# Editing a minibinder against MutT

The target is the 8-oxo-dGTP pyrophosphatase MutT, a NUDIX family protein from Sphingobacteriaceae.

Target sequence: MFYIKTANAKVYFKAVKKNITLIEAAGGLVMNTKGQYLFIYRNDKWDLPKGKIEKDEKVKEAAVREVEEECGIKVSELGEKICKTYHVYVNRGEVVLKKTHWFAMKSKGKDKLKPQKEEGITDVRWFEHHHIEPIIENTFPSIMDVLHEQKLVTNKVMPLSE

Starting binder: DDRIEAVLLPDGTIIVRITLDDLPPDDPDDVAISASPEVDLDGVLRPVRVYPVPAPDPDADPNTRTFLLIYEPTDDPDDDQ

This is the structural model for those sequences.
Amino acid sequence: MFYIKTANAKVYFKAVKKNITLIEAAGGLVMNTKGQYLFIYRNDKWDLPKGKIEKDEKVKEAAVREVEEECGIKVSELGEKICKTYHVYVNRGEVVLKKTHWFAMKSKGKDKLKPQKEEGITDVRWFEHHHIEPIIENTFPSIMDVLHEQKLVTNKVMPLSE
Amino acid sequence: DDRIEAVLLPDGTIIVRITLDDLPPDDPDDVAISASPEVDLDGVLRPVRVYPVPAPDPDADPNTRTFLLIYEPTDDPDDDQ
């Protein structure tokens, strides 16, 4: 994809378009009063709670709602935006850009954790901030970016595969 | 307005152009993009090699960024995984 590809990029994008879809999602990194962080287990990897923003729903409302639904907790405080992550995939002939808005959140940590099995979540768990190695060893690149923005990990890598 | 455009080439290569708007001009590191190394075009997942390339910036706008992703089919199951 060297010189020739760069020279003709505009022509290619106008020649034959594929079905394209933009999906917006929102979620959060939740900390409890003990300084532990909340993660979900889905698709054989540790993940952060997130889901699609509904029609006429504000981004911040969706972030809180998805965390509360997927984990069975109450969010006590919505904090600052951490970052946006973008994931590109091809599904059933559609090219999809998934834009996820990530927020810092707090919870009192008194709720019984309830994985939302309907969404494929098989575990929900609090992790100590200095014992997140199981997350780091088995998570998605976009989650590593969120953790890096929150200074929970020192590695920042441009993720290409999830 | 964020935009995504894609083209399928005859050899099965997919070229994806992503245009992100409303980015703060003083925070260029606030963007992370990832891509799945498989594509489902017709109900069958097939492995791909996916990588970013520099995109020409035909209309420089400090609040806008353009990314180009190339999805190349891979036939070789002994690619280094």
């Amino acid at each position: 994809m060297f010189y020739i590809k760069t020279a003709n990029a505009k022509v290619y994008f106008k020649a034959v378009k594929k079905n394209i879809t933009l999906i917006e999602a929102a979620g959060g990194l939740v900390m409890n009063t003990k300084g532990q962080y909340l993660f979900i287990y889905r698709n054989d990897k540790w993940d952060l709670p997130k889901g699609k923003i509904e029609k006429d729903e504000k981004v911040k409302e969706a972030a809180v709602r998805e965390v509360e639904e997927e984990c069975g907790i109450k969010v006590s405080e919505l904090g600052e935006k951490i970052c946006k992550t973008y994931h590109v995939y091809v599904n059933r002939g559609e090219v999809v850009l998934k834009k996820t808005h990530w927020f810092a959140m707090k919870s009192k940590g008194k709720d019984k954790l309830k994985p939302q099995k309907e969404e494929g979540i098989t575990d929900v768990r609090w992790f100590e901030h200095h014992h997140i190695e199981p997350i780091i060893e088995n998570t998605f690149p976009s989650i590593m970016d969120v953790l890096h923005e929150q200074k929970l990990v020192t590695n920042k890598v441009m993720p290409l595969s999830e | 307005d964020d935009r995504i455009e894609a083209v399928l080439l005859p050899d099965g290569t997919i070229i994806v152009r992503i245009t992100l708007d409303d980015l703060p001009p003083d925070d260029p590191d606030d963007v992370a993009i990832s891509a799945s190394p498989e594509v489902d075009l017709d109900g069958v997942l097939r492995p791909v090699r996916v990588y970013p390339v520099p995109a020409p910036d035909p209309d420089a706008d400090p609040n806008t960024r353009t990314f180009l992703l190339i999805y190349e089919p891979t036939d070789d199951p002994d690619d280094d995984q």

All structures and binding outcomes here are computed predictions, with no measurements behind them.

## Trial 1: I4A

Ile4, on the binder's first strand, rests against target Ile20, Val95 and Leu97. What happens when it shrinks to alanine?

Result: The edit is predicted to destabilize the complex greatly, and no reliable pose emerges. In this design, trimming the nonpolar contact may leave too little holding the binder in place.

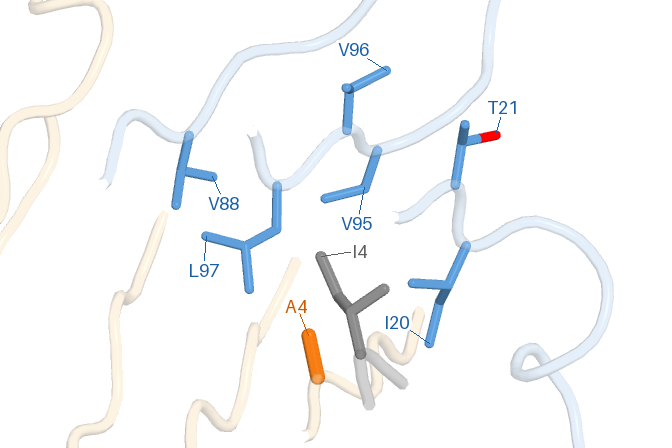
I4A near target Ile20, Val95 and Leu97, with the old side chain gray, the new one orange and target residues blue. Here and below, any dashes link polar atoms that lie close in one sampled model; some don't hold up in repeat predictions, and the text doesn't count them.

## Trial 2: P52L

Pro52, on the binder's fifth strand, touches target Leu160. How does leucine compare?

Result: The edit is computed to be roughly neutral and is not kept. Leu52 also meets Leu160, and binder Ala32 gains contact with target Thr85, apparently to little effect.

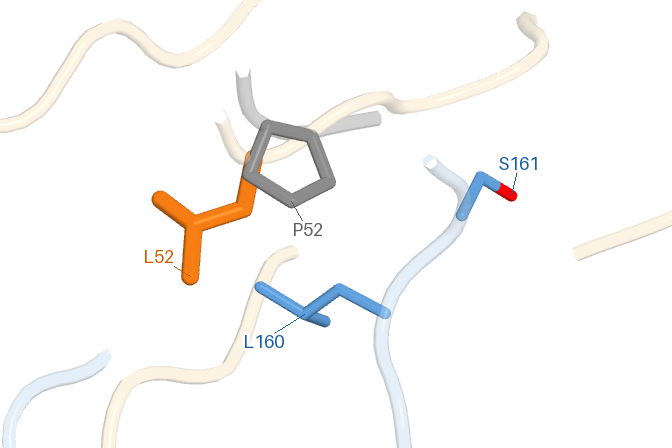
P52L beside target Leu160 and Ser161.

## Trial 3: A6T

The binder's first-strand Ala6 lies against target Val95. What does threonine do here?

Result: A6T is computed to be highly unfavorable, leaving the binder's placement uncertain. A branched, partly polar side chain may fit poorly where a methyl group meets valine.

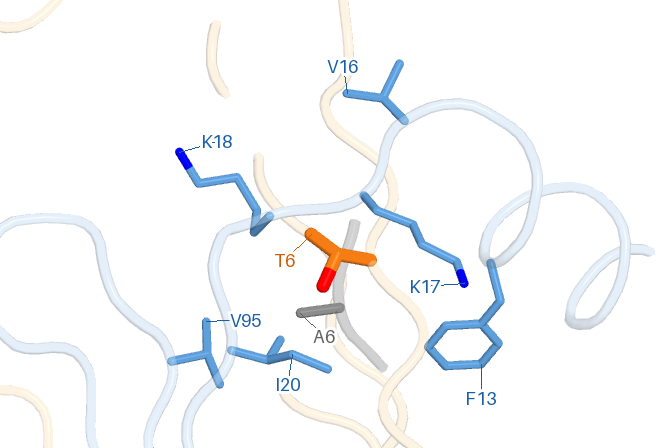
A6T overlaid on the earlier pose, near target Lys18, Ile20 and Val95.

## Trial 4: L41S

Binder Leu41, in a loop, shares a backbone hydrogen bond with target Gly93. How does serine fare?

Result: Serine is predicted to destabilize the complex, and no dependable pose is found. A backbone bond alone does not explain why the side chain matters.

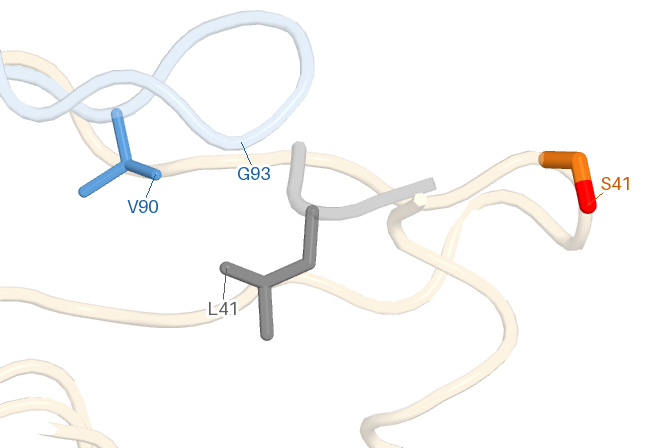
L41S placed on the earlier pose, beside target Val90 and Gly93.

## Trial 5: A32S

Ala32, on the binder's third strand, pairs its backbone with target Tyr86 and touches Asp145. What follows from adding a hydroxyl group?

Result: A32S is predicted to stabilize the complex, and this variant replaces the starting binder as the best design so far. Ser32 keeps the old contacts, touches target Thr85 and hydrogen-bonds to Asp145, while binder Tyr71 stops packing against target Val88. The gain probably comes from giving the aspartate a hydrogen-bond donor.

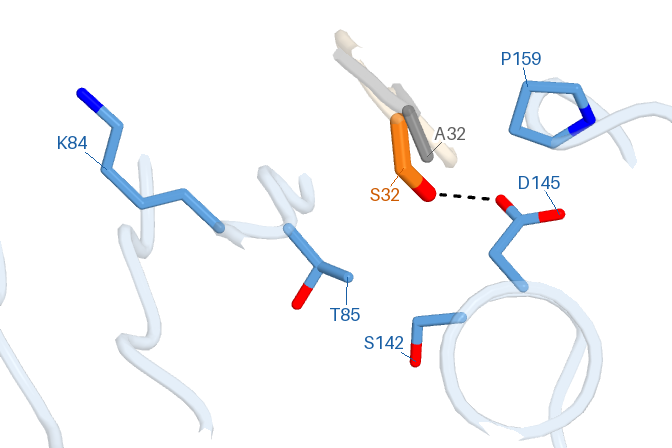
A32S with target Thr85, Ser142 and Asp145.

## Trial 6: I15L

Ile15, on the binder's second strand, contacts the target's Ile4. Does switching to its isomer, leucine, matter?

Result: The swap is computed to be unfavorable. Leu15 meets target Phe13 instead, while binder Asp2 and Tyr71 gain packing against target Lys99 and Val88, respectively. Isoleucine's shape and preference for strands may be worth more than these additions.

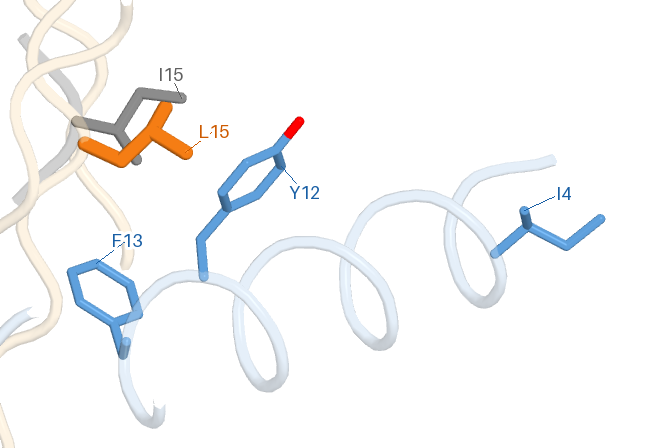
I15L among target Ile4, Tyr12 and Phe13.

## Trial 7: I33D

In the best design so far, third-strand Ile33 lies against target Leu160 and hydrogen-bonds with it through the backbone. What is the effect of aspartate?

Result: Aspartate is predicted to destabilize the complex severely, with no trustworthy pose. A likely reason is the cost of taking a charge out of water and into nonpolar surroundings.

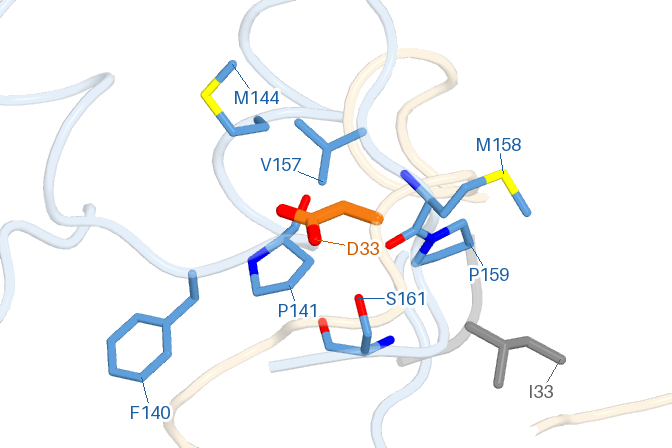
I33D superimposed on the earlier pose, near target Phe140, Pro141 and Met144.

## Trial 8: I4V

Binder Ile4 still touches target Ile20, Val95 and Leu97. What if it becomes valine, one carbon smaller?

Result: Predicted stability is essentially unchanged, so the edit is not adopted. Val4 retains Ile20 and Leu97, suggesting that its lost contact with Val95 is dispensable here.

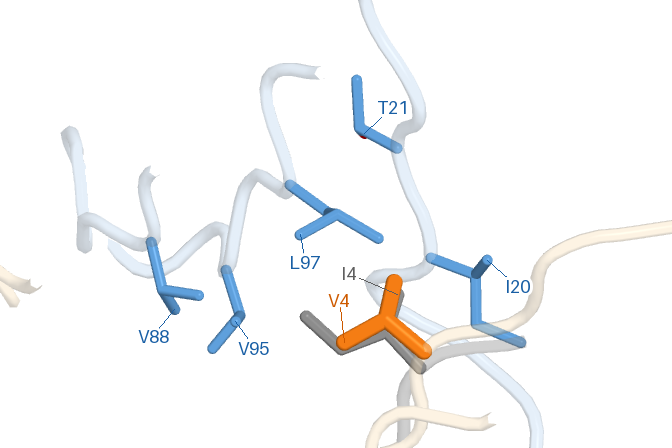
I4V facing target Ile20, Val95 and Leu97.

## Trial 9: D40A

Asp40, on the binder's fourth strand, makes backbone hydrogen bonds with target Val90, Arg92 and Gly93, and leans on Asn91 and Arg92. How does alanine perform?

Result: D40A is computed to be very unfavorable, and the binder cannot be placed with confidence. Alanine offers the same backbone groups, so aspartate may contribute by shaping this segment or complementing the positive Arg92.

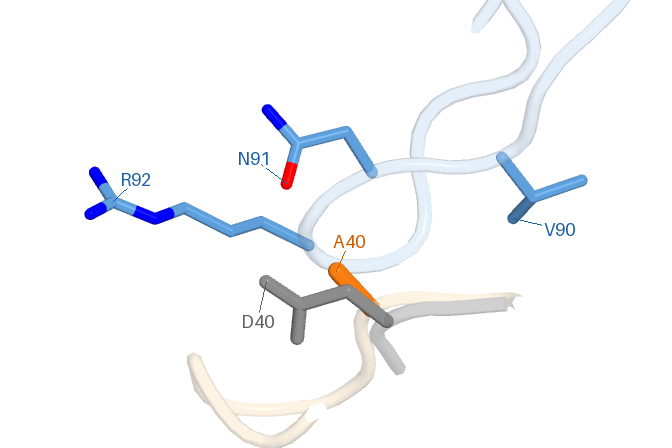
D40A alongside target Val90, Asn91 and Arg92.

## Trial 10: I4R

Binder Ile4 faces the nonpolar target residues Ile20, Val95 and Leu97. What does a long, charged arginine do there?

Result: The edit is predicted to destabilize the complex. The pose shifts, with Arg4 touching target Ile20 and Leu22. Binder Ala6 and Asp22 gain hydrogen bonds to target Lys18 and Lys84, respectively. However, binder Asp2 loses its salt bridge to Lys99, and Asp40 its backbone bonds to target Val90 and Arg92. Accommodating arginine seems to pull these anchors away.

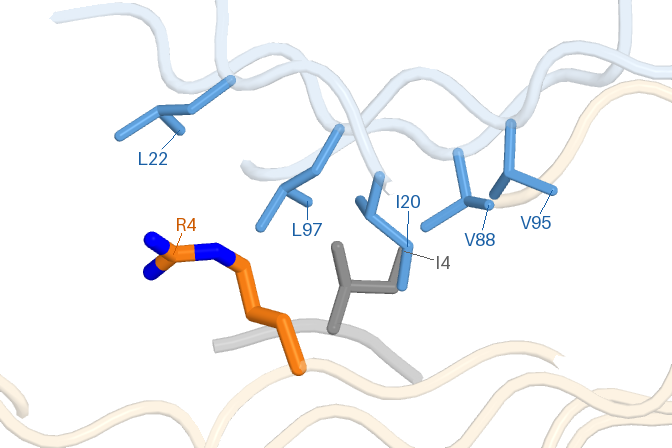
I4R near target Ile20, Leu22, Val95 and Leu97.

## Trial 11: I4A

The best design so far carries A32S, and its Ile4 contacts target Ile20, Val95 and Leu97. How does alanine fare in this setting?

Result: This time I4A is computed to be favorable, and it is carried forward. Ala4 touches only Ile20, and binder Leu69 leaves target Leu160. In exchange, binder Ala6 and Leu8 pair their backbones with target Lys18 and Val16, respectively, and binder Val7 meets Ala15. Perhaps, once Ser32 secures the binder, a smaller side chain lets the first strand settle against this target loop.

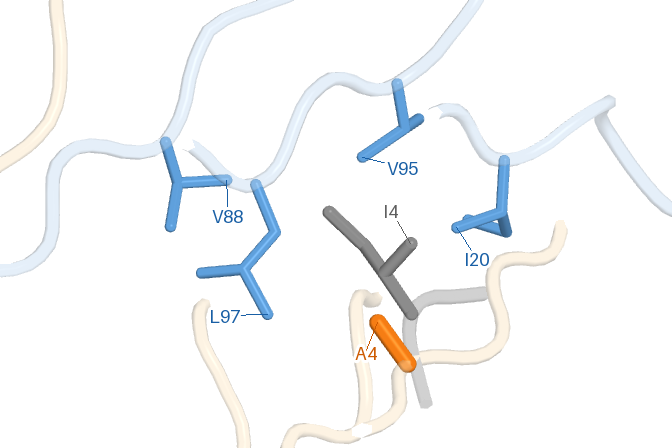
I4A with target Ile20, Val88, Val95 and Leu97.

## Trial 12: L20A

Leu20, on the binder's second strand, sits against target Tyr86. What comes of shortening it to alanine?

Result: A large destabilization of the complex is predicted, although Ala20 still reaches Tyr86. Among other changes, binder Asp21 gains a salt bridge to target Lys84, Asp2 and Asp30 lose theirs to target Lys99 and Lys156, and binder Arg3 approaches the like-charged Lys99. A methyl group probably covers the aromatic ring too poorly.

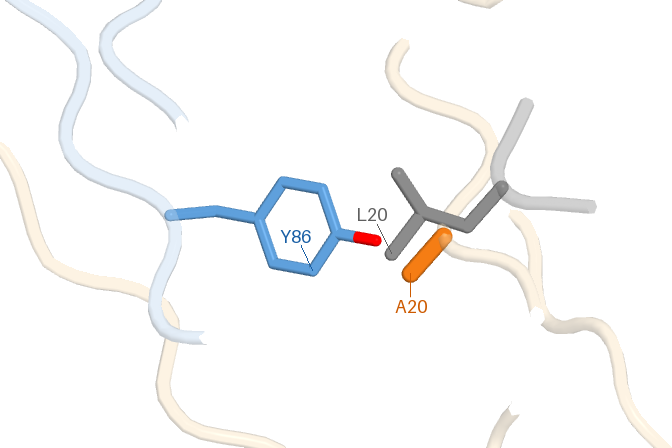
L20A next to target Tyr86.

## Trial 13: Y71R

Tyr71, on the binder's sixth strand, hydrogen-bonds to the backbone of target Val88. What changes with arginine?

Result: Y71R is computed to be strongly unfavorable. Arg71 finds no lasting partner on the target. Despite some new contacts elsewhere, binder Val16 leaves target Val95, and binder Ile33 and Leu69 leave Val88. Tyrosine's rigid ring may both position its hydroxyl and support nearby nonpolar packing.

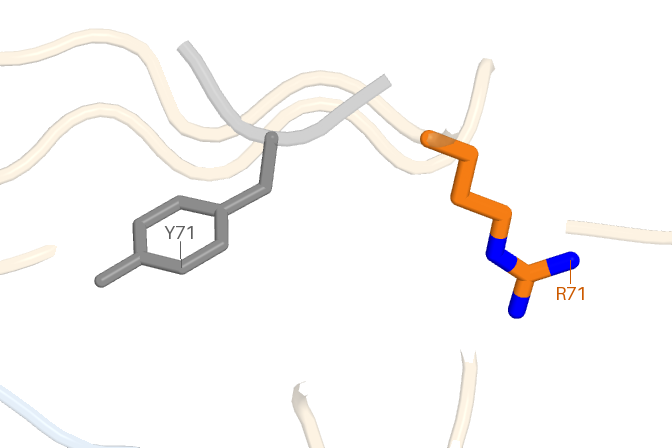
Y71R with the old binder overlaid on the new pose and no target residue near enough to draw.

## Trial 14: P52L

With A32S and I4A in place, binder Pro52 still touches target Leu160. How does leucine compare here?

Result: Leucine is predicted to stabilize the complex and joins the best design so far. Leu52 contacts Leu160, while binder Ile33 loses its packing against target Tyr86 and Val88. The larger side chain may cover Leu160 better, but the contacts do not explain the difference from trial 2.

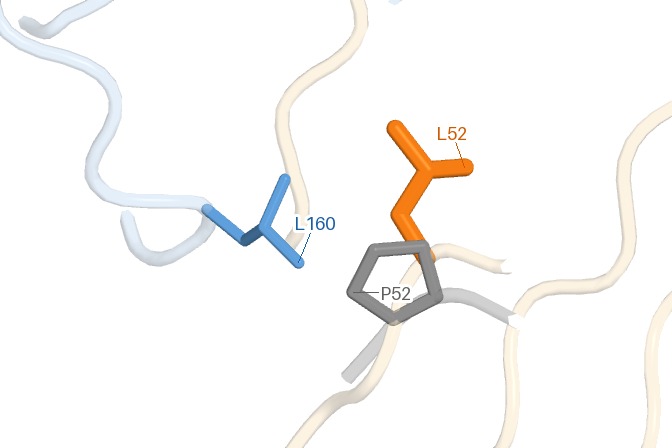
P52L against target Leu160.

## Trial 15: L8W

The binder's first-strand Leu8 pairs its backbone with target Val16 and rests on Lys18. What happens with tryptophan?

Result: The edit is computed to be unfavorable. Trp8 trades those contacts for target Val95. Binder Glu5 picks up target Lys17, while binder Ile14 loses Val90. The bulky ring may draw the strand out of its backbone pairing.

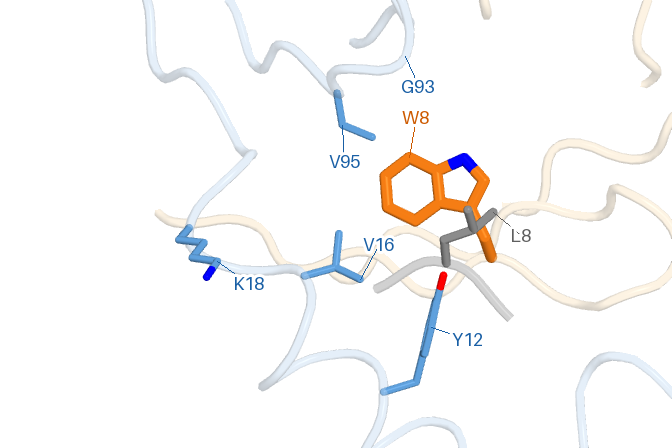
L8W among target Val16, Lys18 and Val95.

## The design with I4A, A32S and P52L

These three edits give the best design overall. It is computed to be far more favorable than the starting binder, with a confidently modelled interface.

Final sequence: DDRAEAVLLPDGTIIVRITLDDLPPDDPDDVSISASPEVDLDGVLRPVRVYLVPAPDPDADPNTRTFLLIYEPTDDPDDDQ

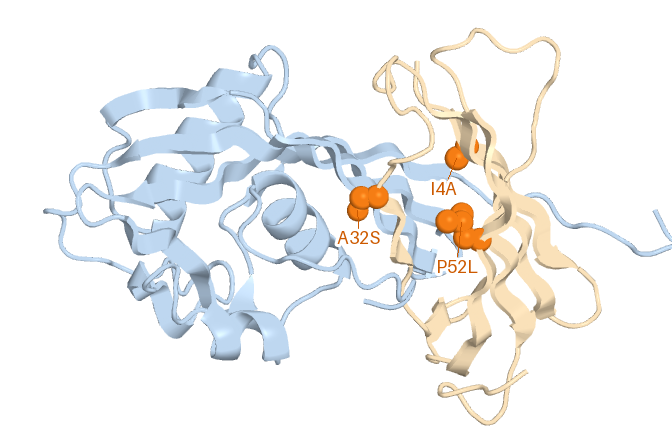
The whole final complex, with the target pale blue, the binder pale orange and the side chains that differ from the start as orange spheres.

## What does this target want from a binder?

The predictions favor backbone pairing: binder residues 32 to 36 along the target's Tyr86 to Val88 strand, residues 40 and 41 around Val90 to Gly93, and residues 6 and 8 along the Val16 to Lys18 loop.

Among binder side chains, they favor a small hydrogen-bond donor at 32 facing Asp145, aspartate at 40 beside Arg92, and tyrosine at 71 reaching the Val88 backbone. Nonpolar residues are preferred elsewhere: alanine at 6, isoleucine at 15 and 33, and leucine at 8, 20 and 41. Context matters, since alanine at 4 is computed to help only with Ser32 present, and leucine at 52 only in the design carrying both.

The predictions argue against adding charge at 4, 33 or 71, adding bulk at 6 or 8, and shortening the side chains at 20, 40 or 41.